# A minibinder against a winged helix-turn-helix domain

The starting design is a helical minibinder of 87 residues that lays its first and third helices against a winged helix-turn-helix domain-containing protein from Gammaproteobacteria. All structures and binding effects described here are computed, not measured.

Target sequence: MSQNSTCAPAAESGPEANIIDTSAPAQRARLLAALRQRAVTTLEARRDLNVFVLGVRIFELRQEGHPIVNRLIPLLDDQGRPHSRVAQYSMQQEVA

Starting design: SEELEKLFKKVVQAAKEVEAVLKKYKGQEKKKKEKAREILKIVRKYAKPMKELKKIVDNNPPTPFLENARYILNDLYQDAEEAERAQ

The predicted pose of the binder on its target:
């Protein structure tokens, strides 16, 4: 059974797993996790992930080396208004 | 180019300022005119770099970087249009 004889704890806060946390690192973490499971639109990011500026977060994730692709899709917003060119982002698939 | 990067950083700053407004007014539907006023103030503040970046995006072949810039601009202009209607 190992001891806590190494360095003293300096920071105890865990990473932002909490959806209420709207810091940039927390937003990137939630967005990355979602992209590994499904494609994400701006509407979904704002509604489901508390990510309000999806394009900026995508740029930051691409700078970290994540292979994210984007396309434009039609959809209706929450007010039923049609949008013909809504950004959708997805992780480039890798076959194992 | 360095000029393209400077324009992009200004437009990203505009998006971050709009984000702060969207966070501030989340769930406050009674204050939609106040939200709209703040968003339009930001868009007017950054109107010049937004227009300049859009020219570059529209006049050059698409690349992953320029397409990302286009999408950031698209969201900003859509937020501005929504704000104009809410006033």
């Amino acid at each position: 059974m190992s001891q806590n004889s190494t360095c003293a704890p300096a920071a105890e806060s865990g990473p932002e797993a909490n959806i209420i946390d709207t810091s940039a690192p927390a937003q990137r973490a939630r967005l990355l996790a979602a992209l590994r499971q499904r494609a994400v639109t701006t509407l979904e990011a704002r509604r489901d992930l508390n990510v309000f500026v999806l394009g900026v977060r995508i740029f930051e994730l691409r700078q970290e080396g994540h292979p994210i692709v984007n396309r434009l899709i039609p959809l209706l917003d929450d007010q039923g208004r049609p949008h013909s060119r809504v950004a959708q982002y997805s992780m480039q698939q890798e076959v194992a | 180019s360095e000029e393209l990067e400077k324009l992009f950083k200004k437009v990203v700053q505009a998006a971050k300022e709009v984000e702060a407004v969207l966070k501030k007014y989340k769930g406050q539907e009674k204050k939609k005119k106040e939200k709209a006023r703040e968003i339009l103030k930001i868009v007017r503040k950054y109107a010049k770099p937004m227009k300049e970046l859009k020219k570059i995006v529209d006049n050059n072949p698409p690349t992953p970087f320029l397409e990302n810039a286009r999408y950031i601009l698209n969201d900003l202009y859509q937020d501005a249009e929504e704000a104009e209607r809410a006033q």

Along binder helix 1, Phe8 rests on target Phe59 and Val12 on target Val56. Binder Glu19 lies against the target's Val53, hydrogen bonds to its Gln27 and forms a salt bridge with its Arg57. Binder Leu22, Lys23 and the loop residue Lys26 gather around target Phe52.

Along binder helix 3, Phe65 and Asn68 meet target Phe59, Tyr71 lies across the target's strands, and Ile72 covers target Gly55 and Val56. Farther on, binder Asp79 and Glu82 form salt bridges with target Arg46 and Arg81, respectively.

Each mutant of the binder is made from, and compared with, the best design so far, called the reference. Its mutations carry forward only if it improves on that design.

## Helix 3 and the end of helix 1

With N68E/Y71E/D75F, predicted affinity for the target decreases. In the reference, binder Asn68 hydrogen bonds to the backbone of target Gly55, binder Tyr71 covers target Asn70, Leu72, Ala87 and Tyr89, and binder Asp75 grazes target Thr42. The mutant cannot be placed reliably on the target. Trading a broad aromatic ring for a charge is plausibly costly, but the three mutations cannot be separated here.

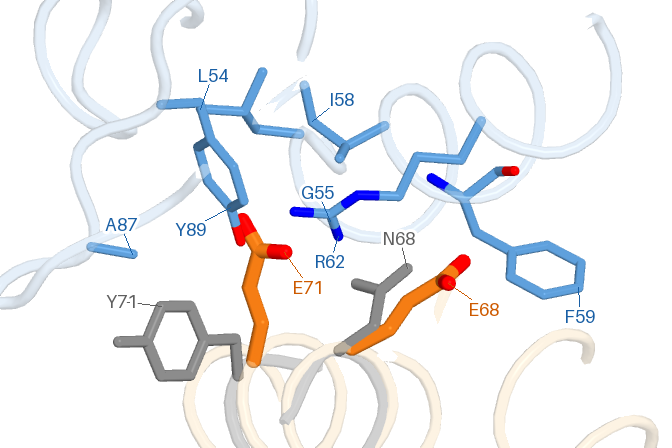
Y71E and N68E laid onto the reference pose, with old side chains in gray, new ones in orange, and target residues including Gly55, Phe59, Ala87 and Tyr89 in blue. Throughout, dashed lines are the polar contacts of just the one model drawn; the text follows the consensus of the predictions, so the two can differ.

It would seem that L22V/D79P/R85D leaves predicted affinity lower. Binder Leu22 had rested on target Phe52 and binder Asp79 had paired with target Arg46, while binder Arg85 had no lasting partner. No dependable pose emerges. Valine has less reach than leucine, and proline both removes a charge and tends to break helices, so either could contribute.

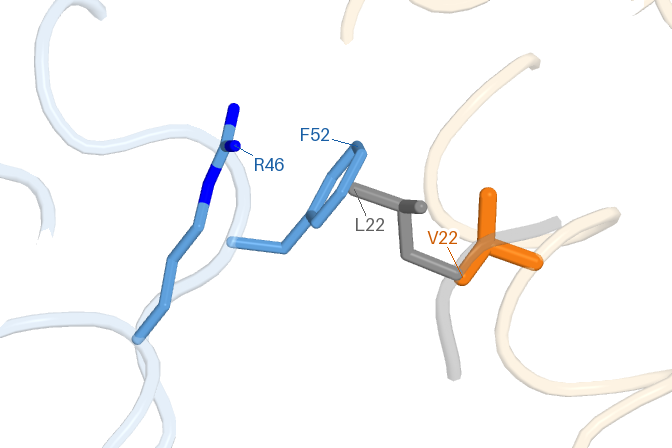
L22V beside target Arg46 and Phe52.

Swapped into the reference, L22E impairs modelled binding. The binder's placement becomes uncertain, so its new contacts are unknown. A charged carboxylate is probably a poor substitute for leucine against the nonpolar ring of target Phe52.

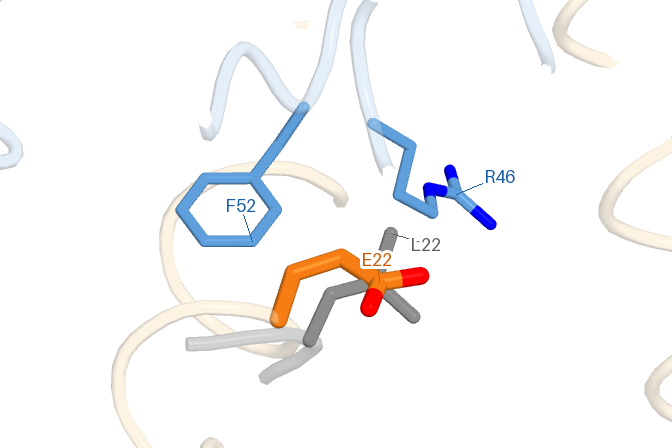
L22E with target Arg46 and Phe52.

In the event of D75A, affinity is expected to fall. Binder Asp75, in helix 3, only brushes target Thr42 and Gly55, yet with alanine the complex has no well-defined pose. A polar group may be useful here, though such light contacts do not explain the loss.

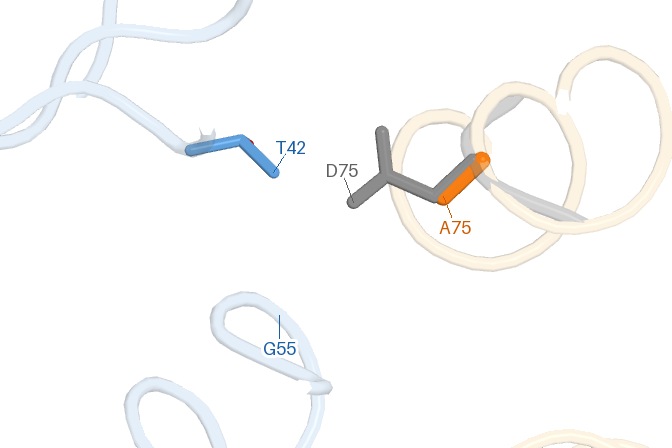
D75A laid onto the reference pose, near target Thr42 and Gly55.

I72M appears to leave computed affinity lower. Binder Ile72 covers target Gly55 and Val56, whereas methionine keeps only the glycine contact. The branched isoleucine may fill this spot better than a longer, more flexible chain of similar hydrophobicity.

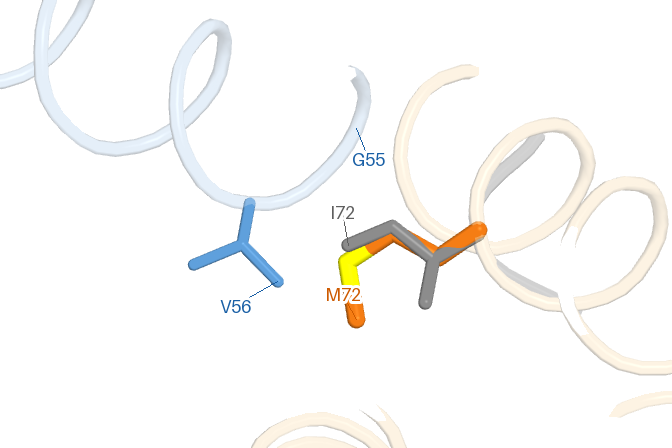
I72M against target Gly55 and Val56.

Introduced together, A15I/N68E/E82W severely impairs predicted binding. In the reference, binder Ala15 sits lightly by target Val53 and Val56, binder Asn68 meets target Gly55 and Phe59, and binder Glu82 pairs with target Arg81. Tryptophan cannot keep that salt bridge, but with three mutations and no trustworthy pose, the cause remains open.

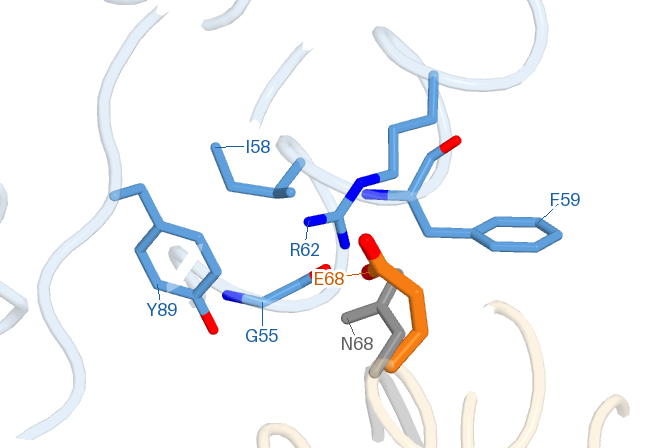
N68E laid onto the reference pose, among target Gly55, Ile58, Phe59, Arg62 and Tyr89.

## Helix 1 along target Val53 and Val56

With E19Q, affinity is predicted to decrease. Glutamine keeps the contacts with target Gln27 and Val53, replaces the salt bridge to target Arg57 with a hydrogen bond, and reaches target Phe52. Binder Lys23 also gains a hydrogen bond to target Thr22. The mutant remains well connected, and these contacts do not settle why it fares worse.

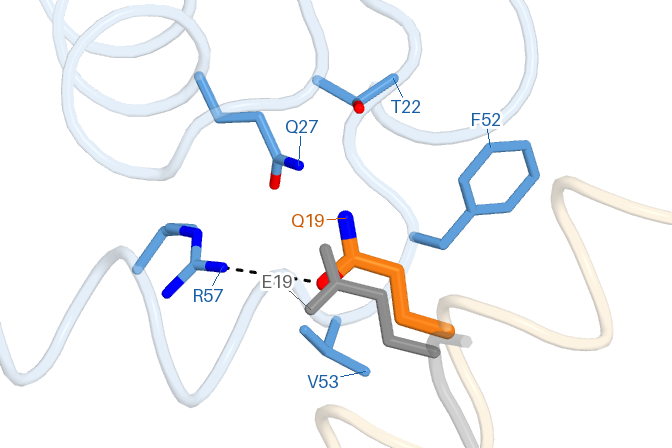
E19Q among target Thr22, Gln27, Phe52, Val53 and Arg57.

It would seem that E19H leaves predicted affinity much lower. Where glutamate lay among target Gln27, Val53 and Arg57, histidine yields no reliable arrangement. One reading is that a rigid, bulky ring is hard to accommodate in this space.

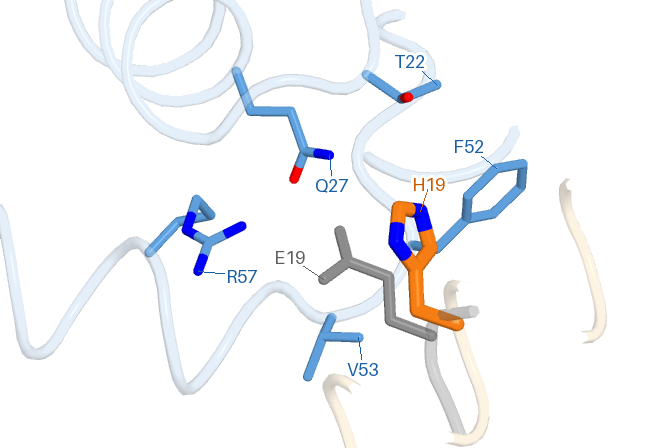
E19H near target Gln27, Phe52, Val53 and Arg57.

Swapped into the reference, F8Y/V12Y/K16M weakens modelled binding. Binder Phe8 and Val12 had made nonpolar contacts with target Phe59 and Val56, while binder Lys16 skimmed target Val56 and Glu60. The mutant's pose is unresolved. Tyrosine in place of the small valine could crowd the interface, although that mutation is not tested alone.

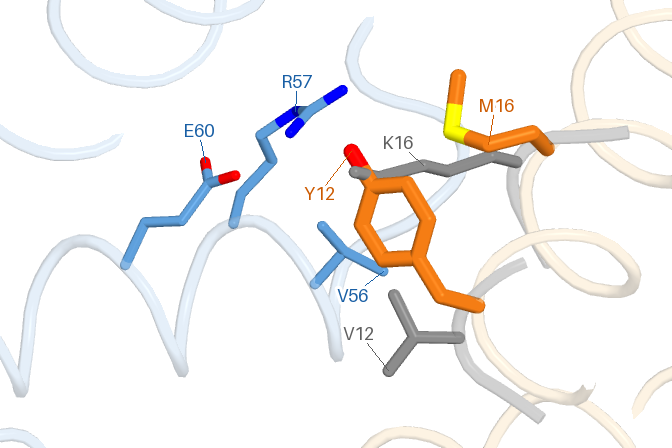
V12Y and K16M beside target Val56, Arg57 and Glu60.

In the event of A15I alone, computed affinity stays about level. Alanine barely reaches target Val53 and Val56, and isoleucine settles against Val53 without evident benefit, so it is not kept. Its tolerance here suggests that the earlier A15I/N68E/E82W loss arose from the other mutations or from the combination.

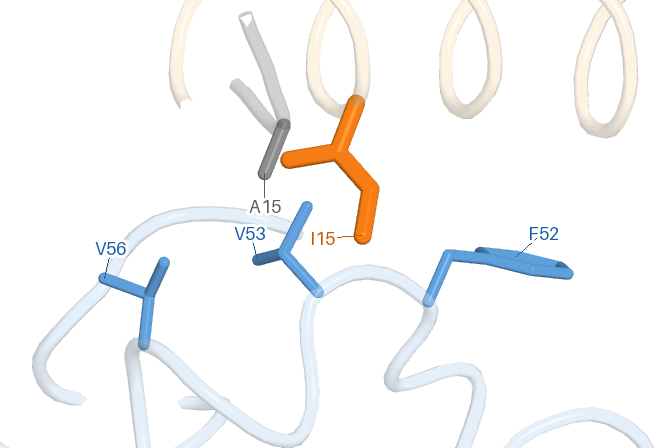
A15I next to target Phe52, Val53 and Val56.

## The length of helix 3

Q78M appears to leave predicted affinity higher. Binder Gln78 only grazed target Arg85, whereas methionine lies against target Thr42 and Val86, and binder Leu22 gains contact with target Arg46. A flexible nonpolar chain probably covers surface that glutamine left unused. This mutant becomes the reference.

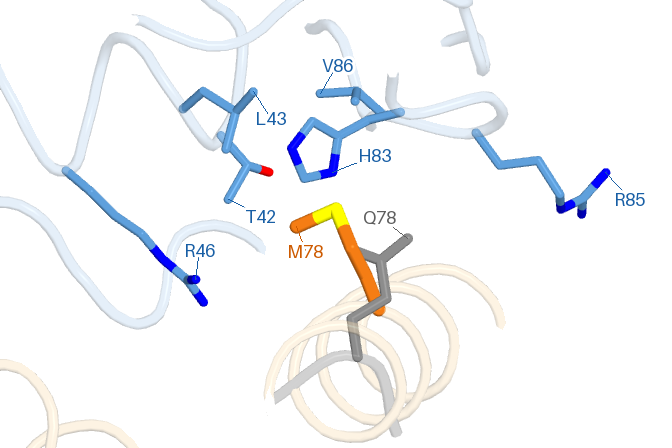
Q78M among target Thr42, Leu43, Arg46, His83, Arg85 and Val86.

Placed in the new reference, N68Y sharply impairs predicted binding. Binder Asn68 now rests on target Phe59 and hydrogen bonds to target Arg62. Tyrosine touches both, as well as target Ile58, but gives up the hydrogen bond. Meanwhile, binder Glu19 loses contact with target Phe52, and binder Leu22 with target Arg46, suggesting that the large ring disturbs how the whole binder sits.

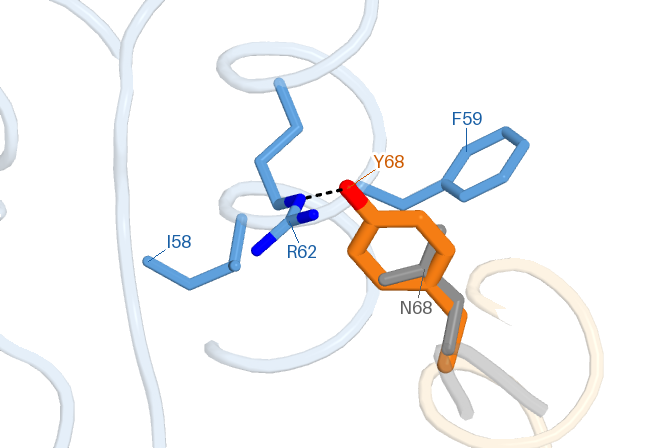
N68Y against target Ile58, Phe59 and Arg62.

With F65H/N68D/N74W, affinity is expected to stay roughly where it is. Binder position 65 only skims target Phe59 before and after. Binder Asp68 keeps its contact with that ring and forms a salt bridge with target Arg62. Binder Trp74 rests on target Ala87, giving up asparagine's hydrogen bond to the backbone of target Arg85. Elsewhere, binder Asp75 switches its hydrogen bond from target Thr42 to the Gly55 backbone, and binder Val12 and Leu22 lose packing. Gains and losses may cancel, and the reference stands.

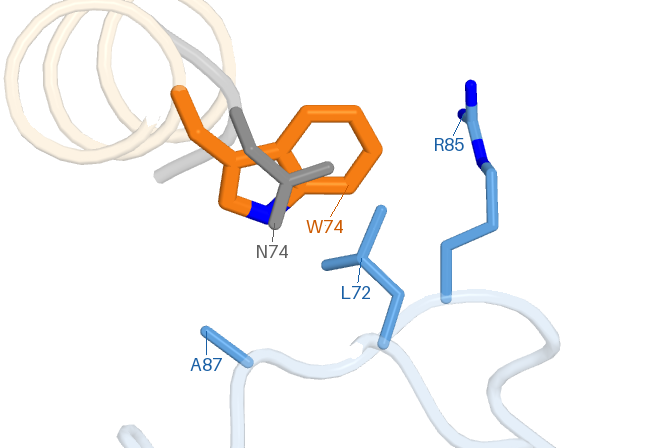
N74W near target Leu72, Arg85 and Ala87.

It would seem that K23Q/N68Q/N74D leaves computed affinity lower. Each position gives up hydrogen bonding: 23 to target Thr22, 68 to target Arg62, and 74 to the backbone of target Arg85. Both glutamines retain their packing, though binder Glu19, Leu22 and Tyr71 lose some of theirs. The missing polar contacts are a plausible cause, with no single mutation isolated.

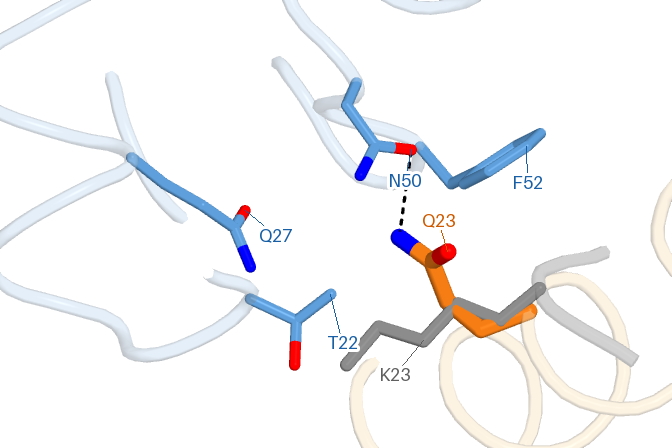
K23Q beside target Thr22, Gln27, Asn50 and Phe52.

Swapped into the reference, D79E greatly weakens modelled binding. The salt bridge with target Arg46 survives, and binder Asp75 gains a hydrogen bond to the backbone of target Gly55. However, binder Val12, Leu22 and Tyr71 lose contact with target Val56, Arg46 and Arg71, respectively. Keeping the ion pair with a side chain one methylene longer may shift the rest of the interface.

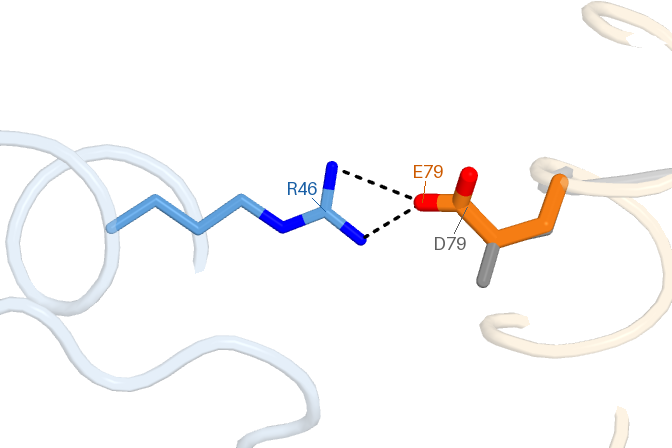
D79E and target Arg46, with the old binder laid onto the new pose.

In the event of K35E/F65L/A80E, predicted affinity increases. Binder positions 35, in helix 2, and 80, in helix 3, have no persistent target contact before or after, and leucine at 65 brushes target Phe59 as phenylalanine did. The contacts do not explain the gain, though a more negative binder might suit this arginine-rich site. All three mutations join Q78M in the reference.

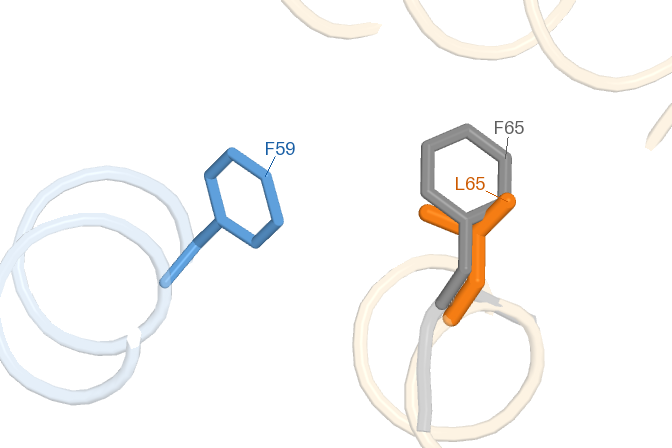
F65L beside target Phe59.

## Around target Thr42 and Val53

M78V appears to leave modelled affinity far lower. In the current reference, binder Met78 reaches target Thr42 and Leu43, while valine makes no sustained contact. Binder Asp75 also stops packing against target Thr42, despite gaining a hydrogen bond to the backbone of target Gly55. Taken with Q78M, this suggests that the position needs length as well as nonpolar character.

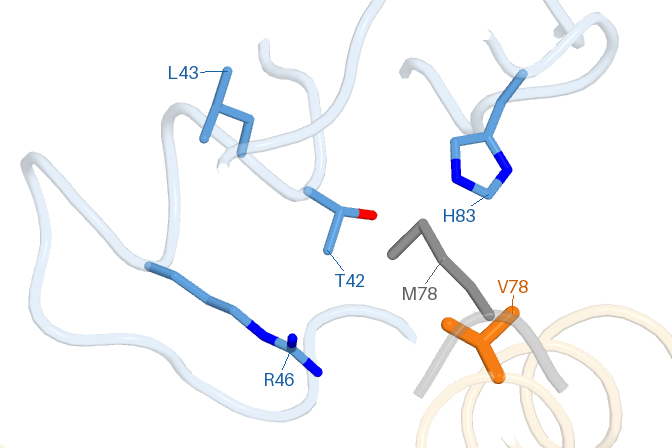
M78V near target Thr42, Leu43, Arg46 and His83.

Introduced into the reference, D75F severely impairs predicted binding. Binder Asp75 sits against target Thr42 and hydrogen bonds to it, but with phenylalanine no convincing pose is found. The ring cannot make that bond and may be too large. Since alanine also fared poorly, a small polar side chain seems preferred.

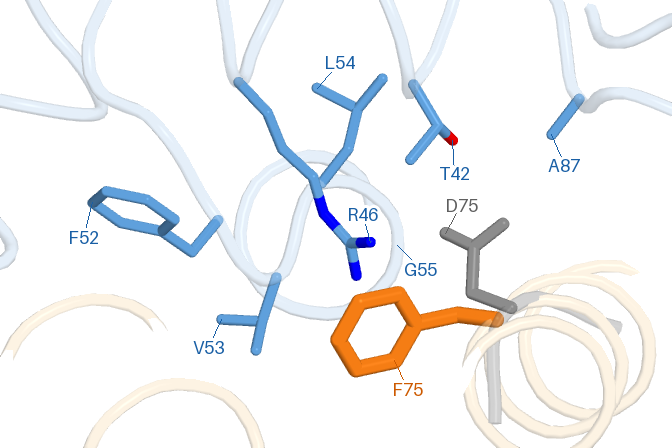
D75F laid onto the reference pose, among target residues including Thr42, Arg46, Phe52 and Gly55.

With E19G, affinity is predicted to rise substantially. Glycine gives up the hydrogen bond to target Gln27 and the salt bridge with target Arg57, and only grazes target Phe52 and Val53, where glutamate had packed. Binder Leu22 leaves target Phe52, while binder Lys26 gains a hydrogen bond to the backbone of target Arg47. Removing the side chain may let the end of helix 1 and its loop settle more favorably, an option that glutamine and histidine would not offer. The mutation is kept.

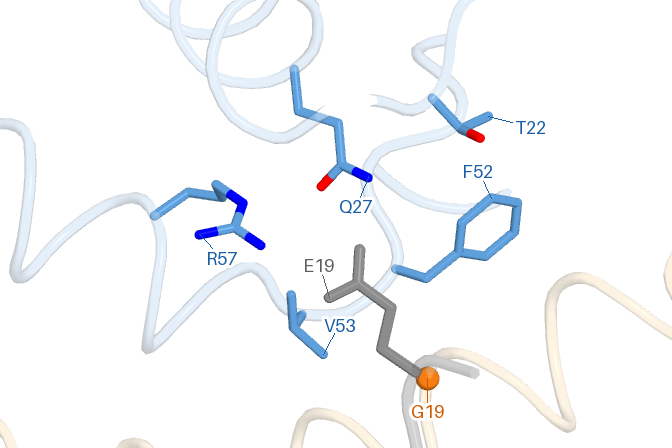
E19G among target Thr22, Gln27, Phe52, Val53 and Arg57.

## The whole interface

The best design overall carries E19G/K35E/F65L/Q78M/A80E. Its predicted binding is far better than that of the starting design, and its interface is modelled with confidence.

Final design: SEELEKLFKKVVQAAKEVGAVLKKYKGQEKKKKEEAREILKIVRKYAKPMKELKKIVDNNPPTPLLENARYILNDLYMDEEEAERAQ

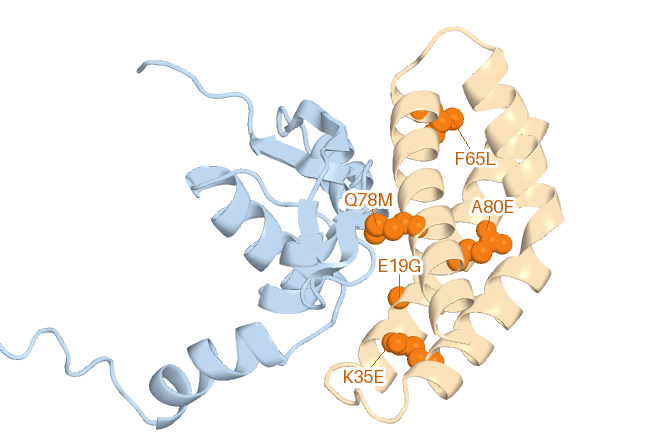
The final complex, with the target in pale blue, the binder in pale orange, and side chains that differ from the start as orange spheres.

On binder helix 3, the predictions favor a branched Ile72 over target Gly55 and Val56, and a long, nonpolar Met78 against target Thr42. The aromatic binder Tyr71 spans the target's strands, although its contribution is never isolated. Short polar side chains suit the neighboring binder positions: Asn68 toward target Arg62, Asp75 toward target Thr42, and Asp79 toward target Arg46. Binder Asn74 bonds to the backbone of target Arg85 but appears replaceable in combination. Binder Glu82 pairs with target Arg81, though it also lies near the like-charged target Asp77, just as binder Arg85 lies near target Arg81.

On binder helix 1, the favored design keeps nonpolar Phe8, Val12 and Leu22 against target Phe59, Val56 and Arg46, respectively, with glycine at position 19. Binder Lys23 and Lys26 flank target Phe52, the first hydrogen bonding to target Thr22 and the second to target Asn50 and the backbone of Arg46 and Arg47.

The predictions disfavor rings at binder positions 19, 68 and 75, glutamate at 22, methionine at 72, a short side chain at 78 and a longer acid at 79. Against this target, they tend to reward side chains of the appropriate size more than extra contacts.